How does a binder grip a surface where greasy side chains alternate with residues that have almost no side chain at all? This site on cytochrome c from a Gammaproteobacteria bacterium mixes leucines and a tyrosine with glycine and alanines, and scatters a few charges among them.

Target sequence: MSSHFWPCAALALLAAGALGETVSESPDAAVARYDYLLHCAGCHLADGSGAPPEVPPLRSMARLAAMPDGRDYLVRVPEVAQAPLRNARLANLLNWALQEFSRDKSPAGFRPLSAKEVGDARRRILKDPLRTRAEILEAAR

Starting minibinder, 92 residues long: MSIAEKVRKFLRSVKKYFDRRTRKLYRELARGFKEAIREYVEKGLSLQEILELMNEIYSKVRKKLAALGARKQIRALRKAYMKLLKEIRKSQ

Predicted complex (target, then binder):
Amino acid sequence: MSSHFWPCAALALLAAGALGETVSESPDAAVARYDYLLHCAGCHLADGSGAPPEVPPLRSMARLAAMPDGRDYLVRVPEVAQAPLRNARLANLLNWALQEFSRDKSPAGFRPLSAKEVGDARRRILKDPLRTRAEILEAAR
Amino acid sequence: MSIAEKVRKFLRSVKKYFDRRTRKLYRELARGFKEAIREYVEKGLSLQEILELMNEIYSKVRKKLAALGARKQIRALRKAYMKLLKEIRKSQ
């Protein structure tokens, strides 16, 4: 009785550990990657490299998000604010993109964008997003 | 209209913008997209899987066009590809 439970329990623990270490993309990450491919990748490309200067690289998103105005800016870009996605889904996409394309993937204490933050900011669409971006990055210097 | 037919229409719409010096890049784009469609139909790839394949091929060709300074081809390809993605999204 006990020997049968011991081998089964040990095998189950090893399988769970292996599954945990090799866990595929979460459901929220899979949705975000799908949304990125449909709404963003045509301009920013699969790797987020864009086409500077007109289409900025997404590797700067973490640096922008670290600035008070930068979190707001990421949502207020016209193509982002006007994307046909509900607030929670747009927040999921933006949070995923920050992790996906940032050079600095350390756990730097970044607070995820909330659906409420996104909903409030997306109503205030930027007229000149490239100028605003440059101003934020200059101030972060 | 099926995703395969949408992709064929996309390829036809951009072909005329490619010239002698970019012709090999059009062939790379077309070969890659046709292979992706074949795998989609024959192997039952998900919509997300074919989008990933297409975006990788598109991104590679976009970067090669940029290295050639082929700005006309870049603009035409981007516009047509964004239209393709919009049509795929609306059909879902």

The binder meets the site with its third and fourth helices. Each design makes substitutions in the parent, the best binder so far, and is compared with it. All structures and outcomes here are computed predictions, plausible but untested by experiment.

## Design 1: p.Tyr58Leu

The substitution p.Tyr58Leu likely makes a far looser binder than the parent. Tyr58, on helix 3, hydrogen-bonds to the backbone of target Gly42 and rests against that glycine and target Leu45. Leucine has neither ring nor hydroxyl, and no reliable binding arrangement emerges.

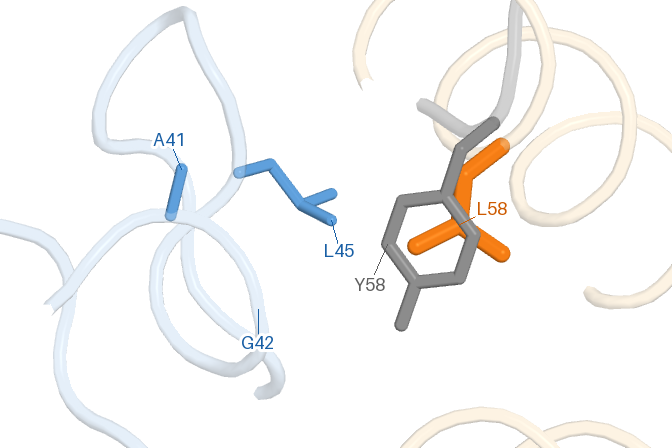
Close-up of p.Tyr58Leu, with the old side chain gray, the new one orange, and target Ala41, Gly42 and Leu45 blue. Throughout, dashed lines are the polar contacts of just the one model drawn; some don't hold up in repeat predictions, and the text doesn't count them.

## Design 2: p.Leu53Arg

Predicted affinity after p.Leu53Arg is improved. Neither residue at this helix 3 position keeps contact with the target, so the interface offers no direct explanation. Arginine may simply suit the binder's surface better. This design becomes the parent.

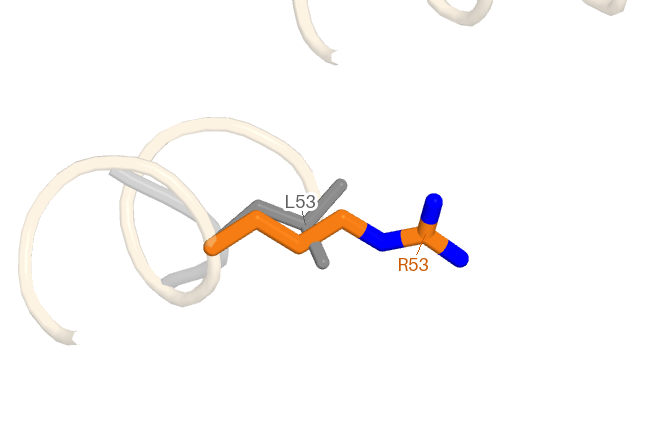
Close-up of p.Leu53Arg, with no target residue near enough to draw.

## Design 3: p.Tyr58Phe

Following p.Tyr58Phe, the binder is expected to bind far more weakly. Phenylalanine keeps the ring but lacks the hydroxyl, and the binder can no longer be placed with confidence. This suggests that the hydrogen bond to target Gly42 is central to what tyrosine provides.

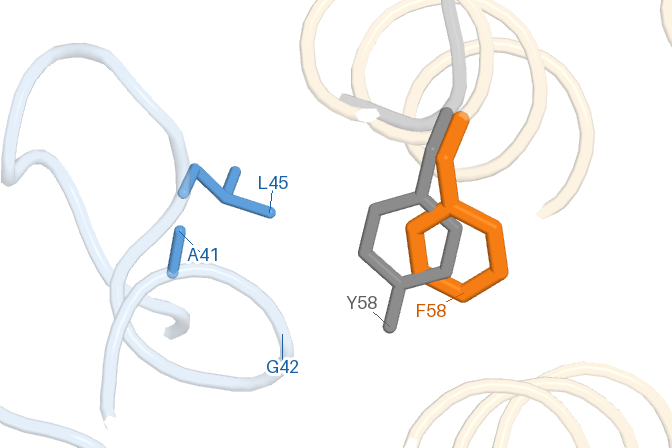
Close-up of p.Tyr58Phe with target Ala41, Gly42 and Leu45.

## Design 4: p.Gly44Lys + p.Arg62Asn

Variant p.Gly44Lys + p.Arg62Asn behaves as an improved binder in the prediction. Binder position 44, in a loop, has no lasting target contact before or after. On helix 3, Asn62 gives up arginine's hydrogen bond to the backbone of target Gly42 but still leans on target Leu45. That bond appears dispensable, though neither substitution can be credited alone. Both are carried forward.

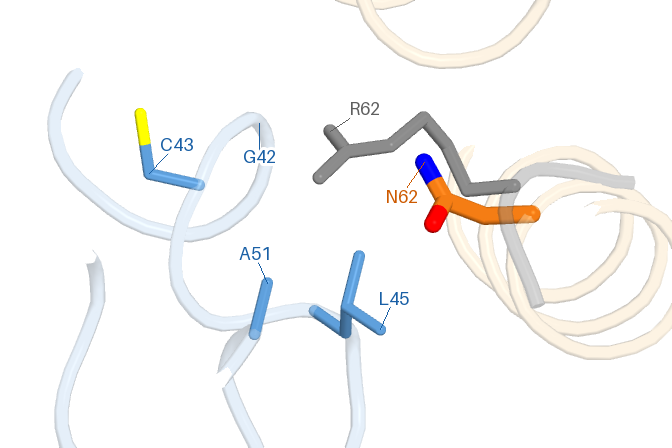
Close-up of p.Arg62Asn with target Gly42, Cys43, Leu45 and Ala51.

## Design 5: p.Arg78Val

In this binder, p.Arg78Val reduces predicted binding. Arg78, on helix 4, lies against target Cys43, whereas valine only grazes target Gly42 and Cys43, probably because it is too short. Binder Arg89 gains a hydrogen bond to the backbone of target Leu38, but the parent still wins.

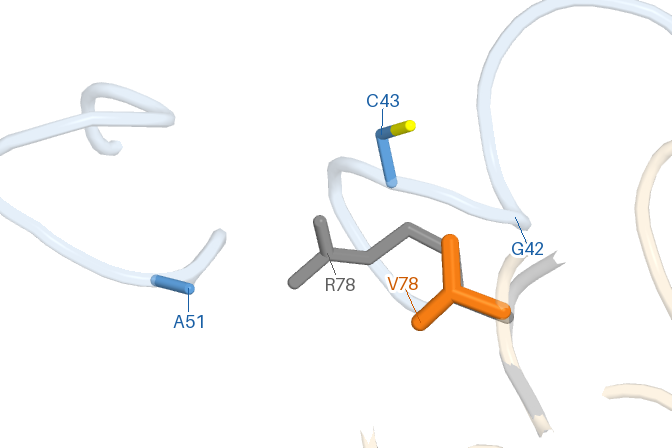
Close-up of p.Arg78Val with target Gly42, Cys43 and Ala51.

## Design 6: p.Tyr58Ile

The substitution p.Tyr58Ile likely makes the binder much looser than its parent, and it yields no dependable complex. Branched, nonpolar isoleucine can offer target Gly42 neither a flat face nor a hydrogen bond. Hydrophobic bulk alone seems insufficient here.

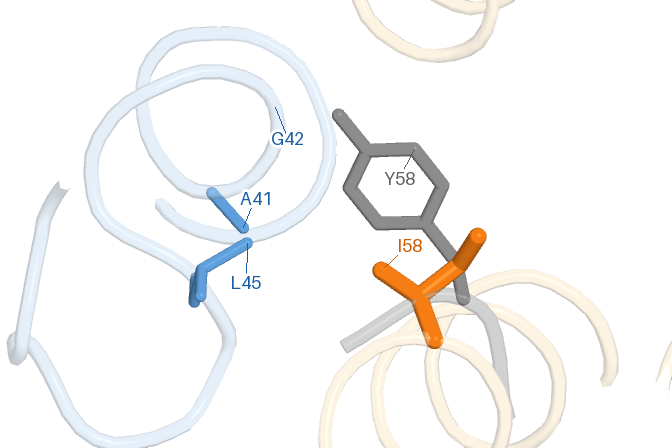
Close-up of p.Tyr58Ile with target Ala41, Gly42 and Leu45.

## Design 7: p.Glu52Asp + p.Tyr81Leu

Computed affinity after p.Glu52Asp + p.Tyr81Leu is sharply reduced. In the parent, Glu52 on helix 3 touches target Leu37, and Tyr81 on helix 4 covers target Gly42. With both side chains shortened, the binder's placement becomes uncertain. Lost reach at either position could be responsible.

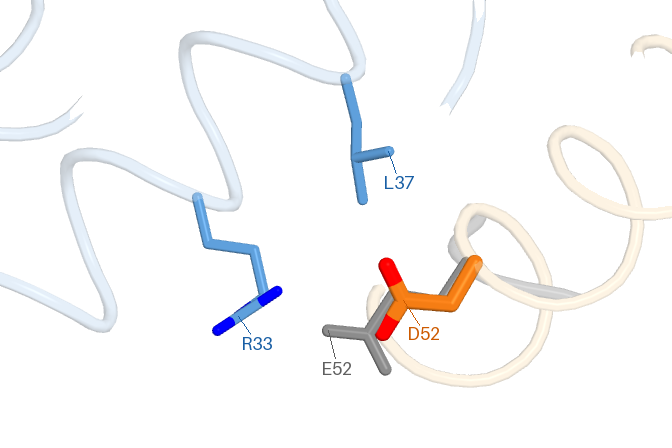
Close-up of p.Glu52Asp with target Arg33 and Leu37.

## Design 8: p.Arg89Met

Following p.Arg89Met, the binder is predicted to bind more weakly. Methionine sits against target Leu38 and His39, just as this helix 4 arginine does. Since those contacts survive, the missing ingredient is plausibly arginine's charged, hydrogen-bonding tip.

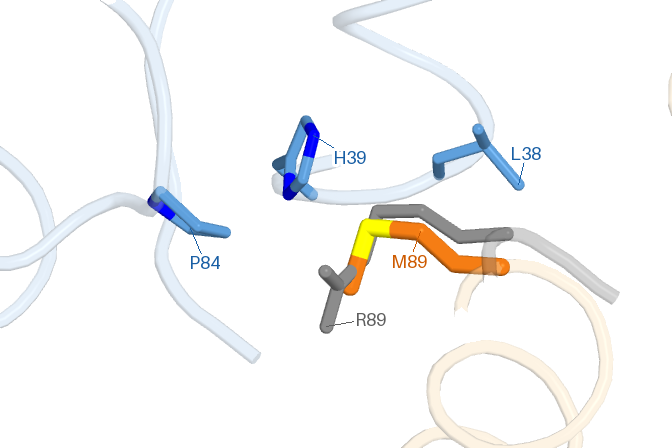
Close-up of p.Arg89Met with target Leu38, His39 and Pro84.

## Design 9: p.Tyr58Thr + p.Arg89Leu

Variant p.Tyr58Thr + p.Arg89Leu is modelled as a severely compromised binder, with no trustworthy fit to the target. Threonine has a hydroxyl, but probably holds it too close to the helix to reach target Gly42. Leucine replaces the arginine that meets target Leu38 and His39. Both positions have suffered from single substitutions, so both may contribute.

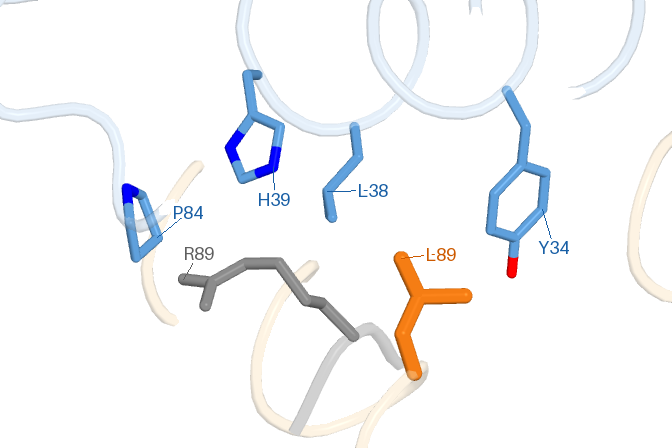
Close-up of p.Arg89Leu with target Tyr34, Leu38, His39 and Pro84.

## Design 10: p.Leu51Pro + p.Met82Gln

Together, p.Leu51Pro + p.Met82Gln reduce predicted binding. Pro51, on helix 3, retains leucine's contacts with target Tyr34 and Leu38. Gln82, on helix 4, keeps methionine's contact with target Cys43 but loses target Gly42.

Elsewhere, binder Asn55 and Arg89 gain hydrogen bonds to the backbone of target Leu37 and Leu38, respectively, and binder Arg75 forms a salt bridge with target Glu54. Binder Gln48 stops resting on target Tyr34, and binder Asn55 on target Ala46. Proline tends to disrupt helices and may outweigh the new bonds, but its effect is not isolated.

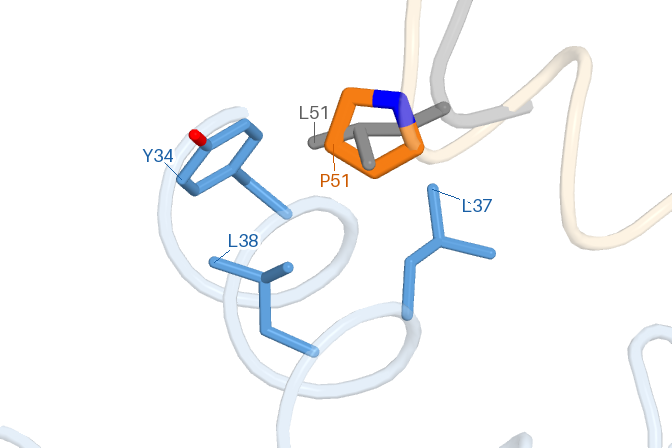
Close-up of p.Leu51Pro with target Tyr34, Leu37 and Leu38.

## Design 11: p.Arg89Thr

The substitution p.Arg89Thr likely gives a looser binder than the parent. Threonine only brushes target Leu38 and His39, where arginine settles against both. Taken with the methionine result, this suggests that the position needs both length and a charged end.

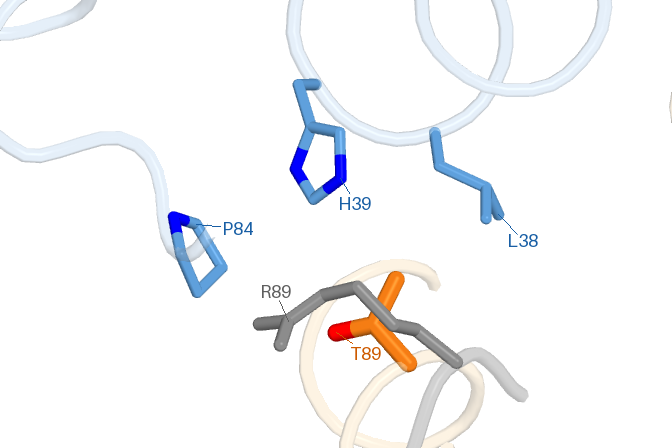
Close-up of p.Arg89Thr with target Leu38, His39 and Pro84.

## Design 12: p.Gln48Met

Predicted affinity after p.Gln48Met is essentially unchanged. Gln48, on helix 3, hydrogen-bonds to the backbone of target Ala30 and touches target Tyr34. Methionine drops the bond but spreads across target Arg33, Tyr34 and Leu37, apparently an even trade. The parent keeps glutamine.

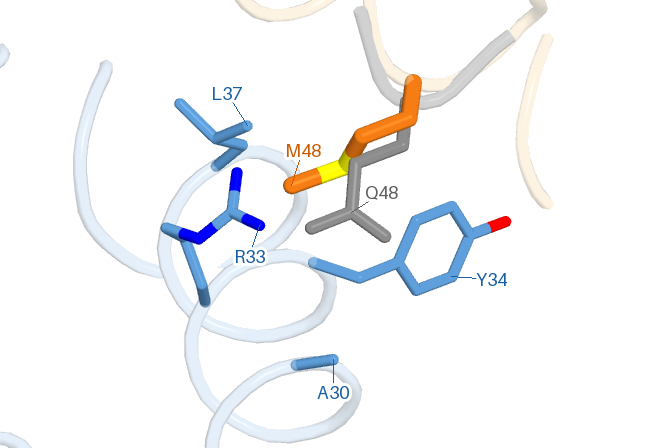
Close-up of p.Gln48Met with target Ala30, Arg33, Tyr34 and Leu37.

## Design 13: p.Gln48Phe + p.Lys83Glu

Following p.Gln48Phe + p.Lys83Glu, the binder is expected to bind about as strongly as before. Like methionine, phenylalanine exchanges the hydrogen bond for contact with target Arg33, Tyr34 and Leu37. Position 83, on helix 4, has no persistent target contact with either charge. Neither substitution is kept.

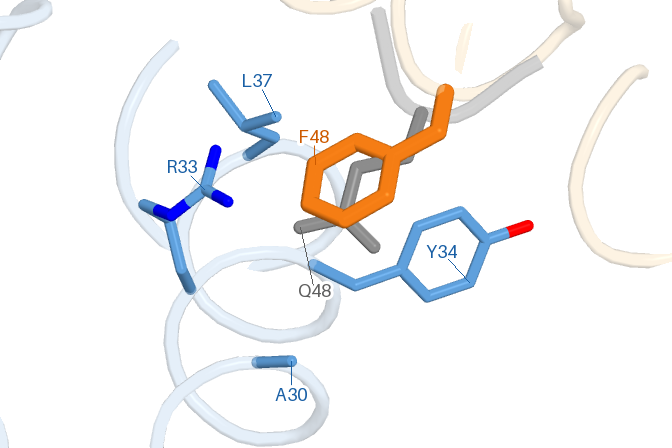
Close-up of p.Gln48Phe with target Ala30, Arg33, Tyr34 and Leu37.

## Design 14: p.Gln48Met + p.Asn55Phe

Variant p.Gln48Met + p.Asn55Phe behaves as a badly compromised binder in the prediction, and its position on the target is unresolved. Because p.Gln48Met alone is neutral, suspicion falls on p.Asn55Phe. Asn55, on helix 3, fits against target Leu37 and Ala46, where a phenyl ring may be too large.

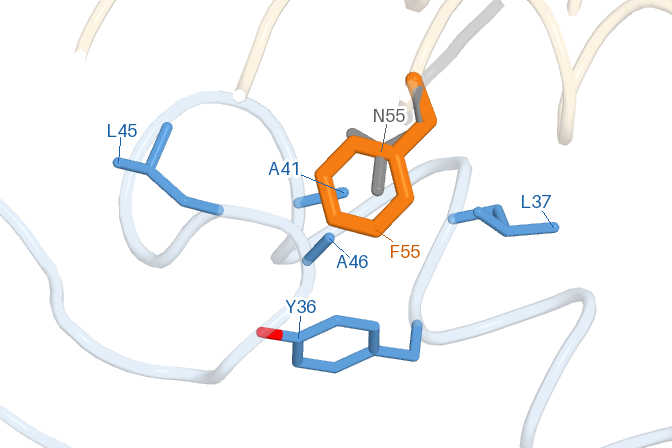
Close-up of p.Asn55Phe with target Tyr36, Leu37, Ala41, Leu45 and Ala46.

## Design 15: p.Ser59Ile

In this binder, p.Ser59Ile greatly reduces predicted binding, leaving no convincing complex. Ser59, on helix 3, touches target Leu45 and hydrogen-bonds to the backbone of target Ala46. Isoleucine's side chain cannot make that bond and probably crowds a close approach.

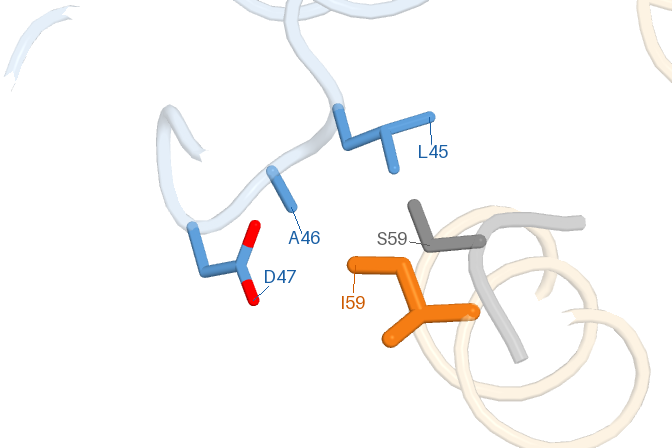
Close-up of p.Ser59Ile with target Leu45, Ala46 and Asp47.

## Design 16: p.Met82Asn

The substitution p.Met82Asn likely makes a tighter binder than the parent. Methionine presses on target Gly42 and Cys43, while asparagine hardly reaches them. Meanwhile, binder Arg78 gains a salt bridge with target Glu54, and binder Arg89 a hydrogen bond to the backbone of target Leu38. A smaller residue may let helix 4 settle so that both arginines engage better. This design becomes the parent.

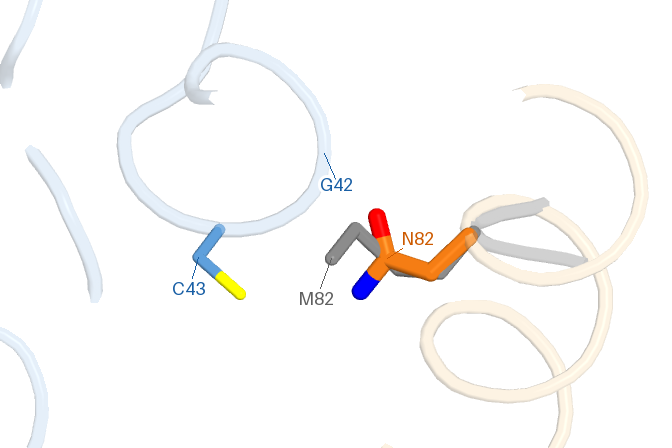
Close-up of p.Met82Asn with target Gly42 and Cys43.

## Design 17: p.Arg78His

Modelled affinity after p.Arg78His is reduced. Histidine preserves the contact with target Cys43 but loses the salt bridge to target Glu54. Shorter and mostly neutral, it seems to share valine's shortcomings, and the parent keeps arginine.

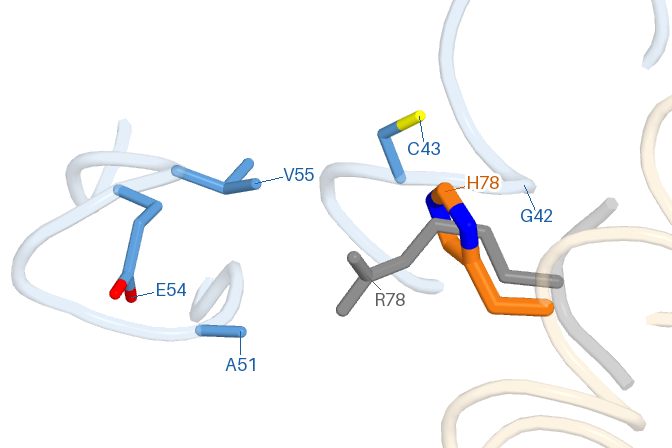
Close-up of p.Arg78His with target Gly42, Cys43, Ala51, Glu54 and Val55.

## What this target wants

The best binder is design 16, which carries p.Gly44Lys + p.Leu53Arg + p.Arg62Asn + p.Met82Asn. It is predicted to be far better than the starting design, and its interface is modelled with confidence.

Final sequence: MSIAEKVRKFLRSVKKYFDRRTRKLYRELARGFKEAIREYVEKKLSLQEILERMNEIYSKVNKKLAALGARKQIRALRKAYNKLLKEIRKSQ

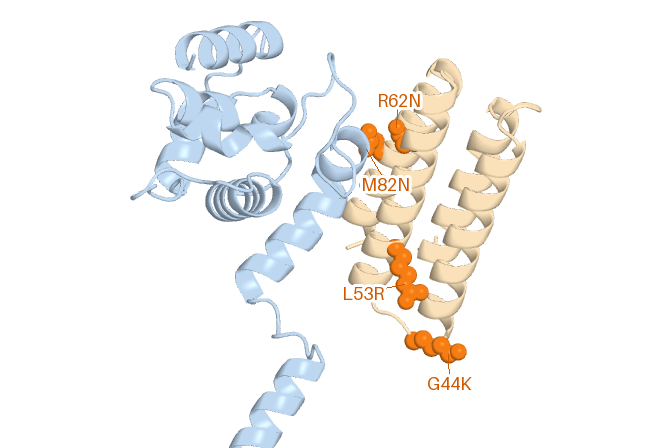
The whole final complex, with the target pale blue, the binder pale orange, and side chains that differ from the start as orange spheres.

The predictions favor a binder that hydrogen-bonds to the target's backbone while covering the nonpolar side chains nearby. On helix 3, that means tyrosine at 58 for target Gly42, and small polar residues, Asn55 and Ser59, which both bond to target Ala46 in the final complex. Binder Leu51, Glu52 and Tyr81 add packing, though each is changed only alongside another residue. Binder Asn62 rests on target Leu45, and the untested Lys63 pairs with target Asp47. Binder position 48 accepts glutamine, methionine or phenylalanine.

On helix 4, the predictions favor long, positive arginines at 78 and 89, reaching target Glu54 and Leu38 respectively, with asparagine preferred over methionine at 82. They argue against removing the Tyr58 hydroxyl, putting bulky hydrophobic residues at 55 or 59, shortening or neutralizing either arginine, and, less certainly, placing proline in helix 3.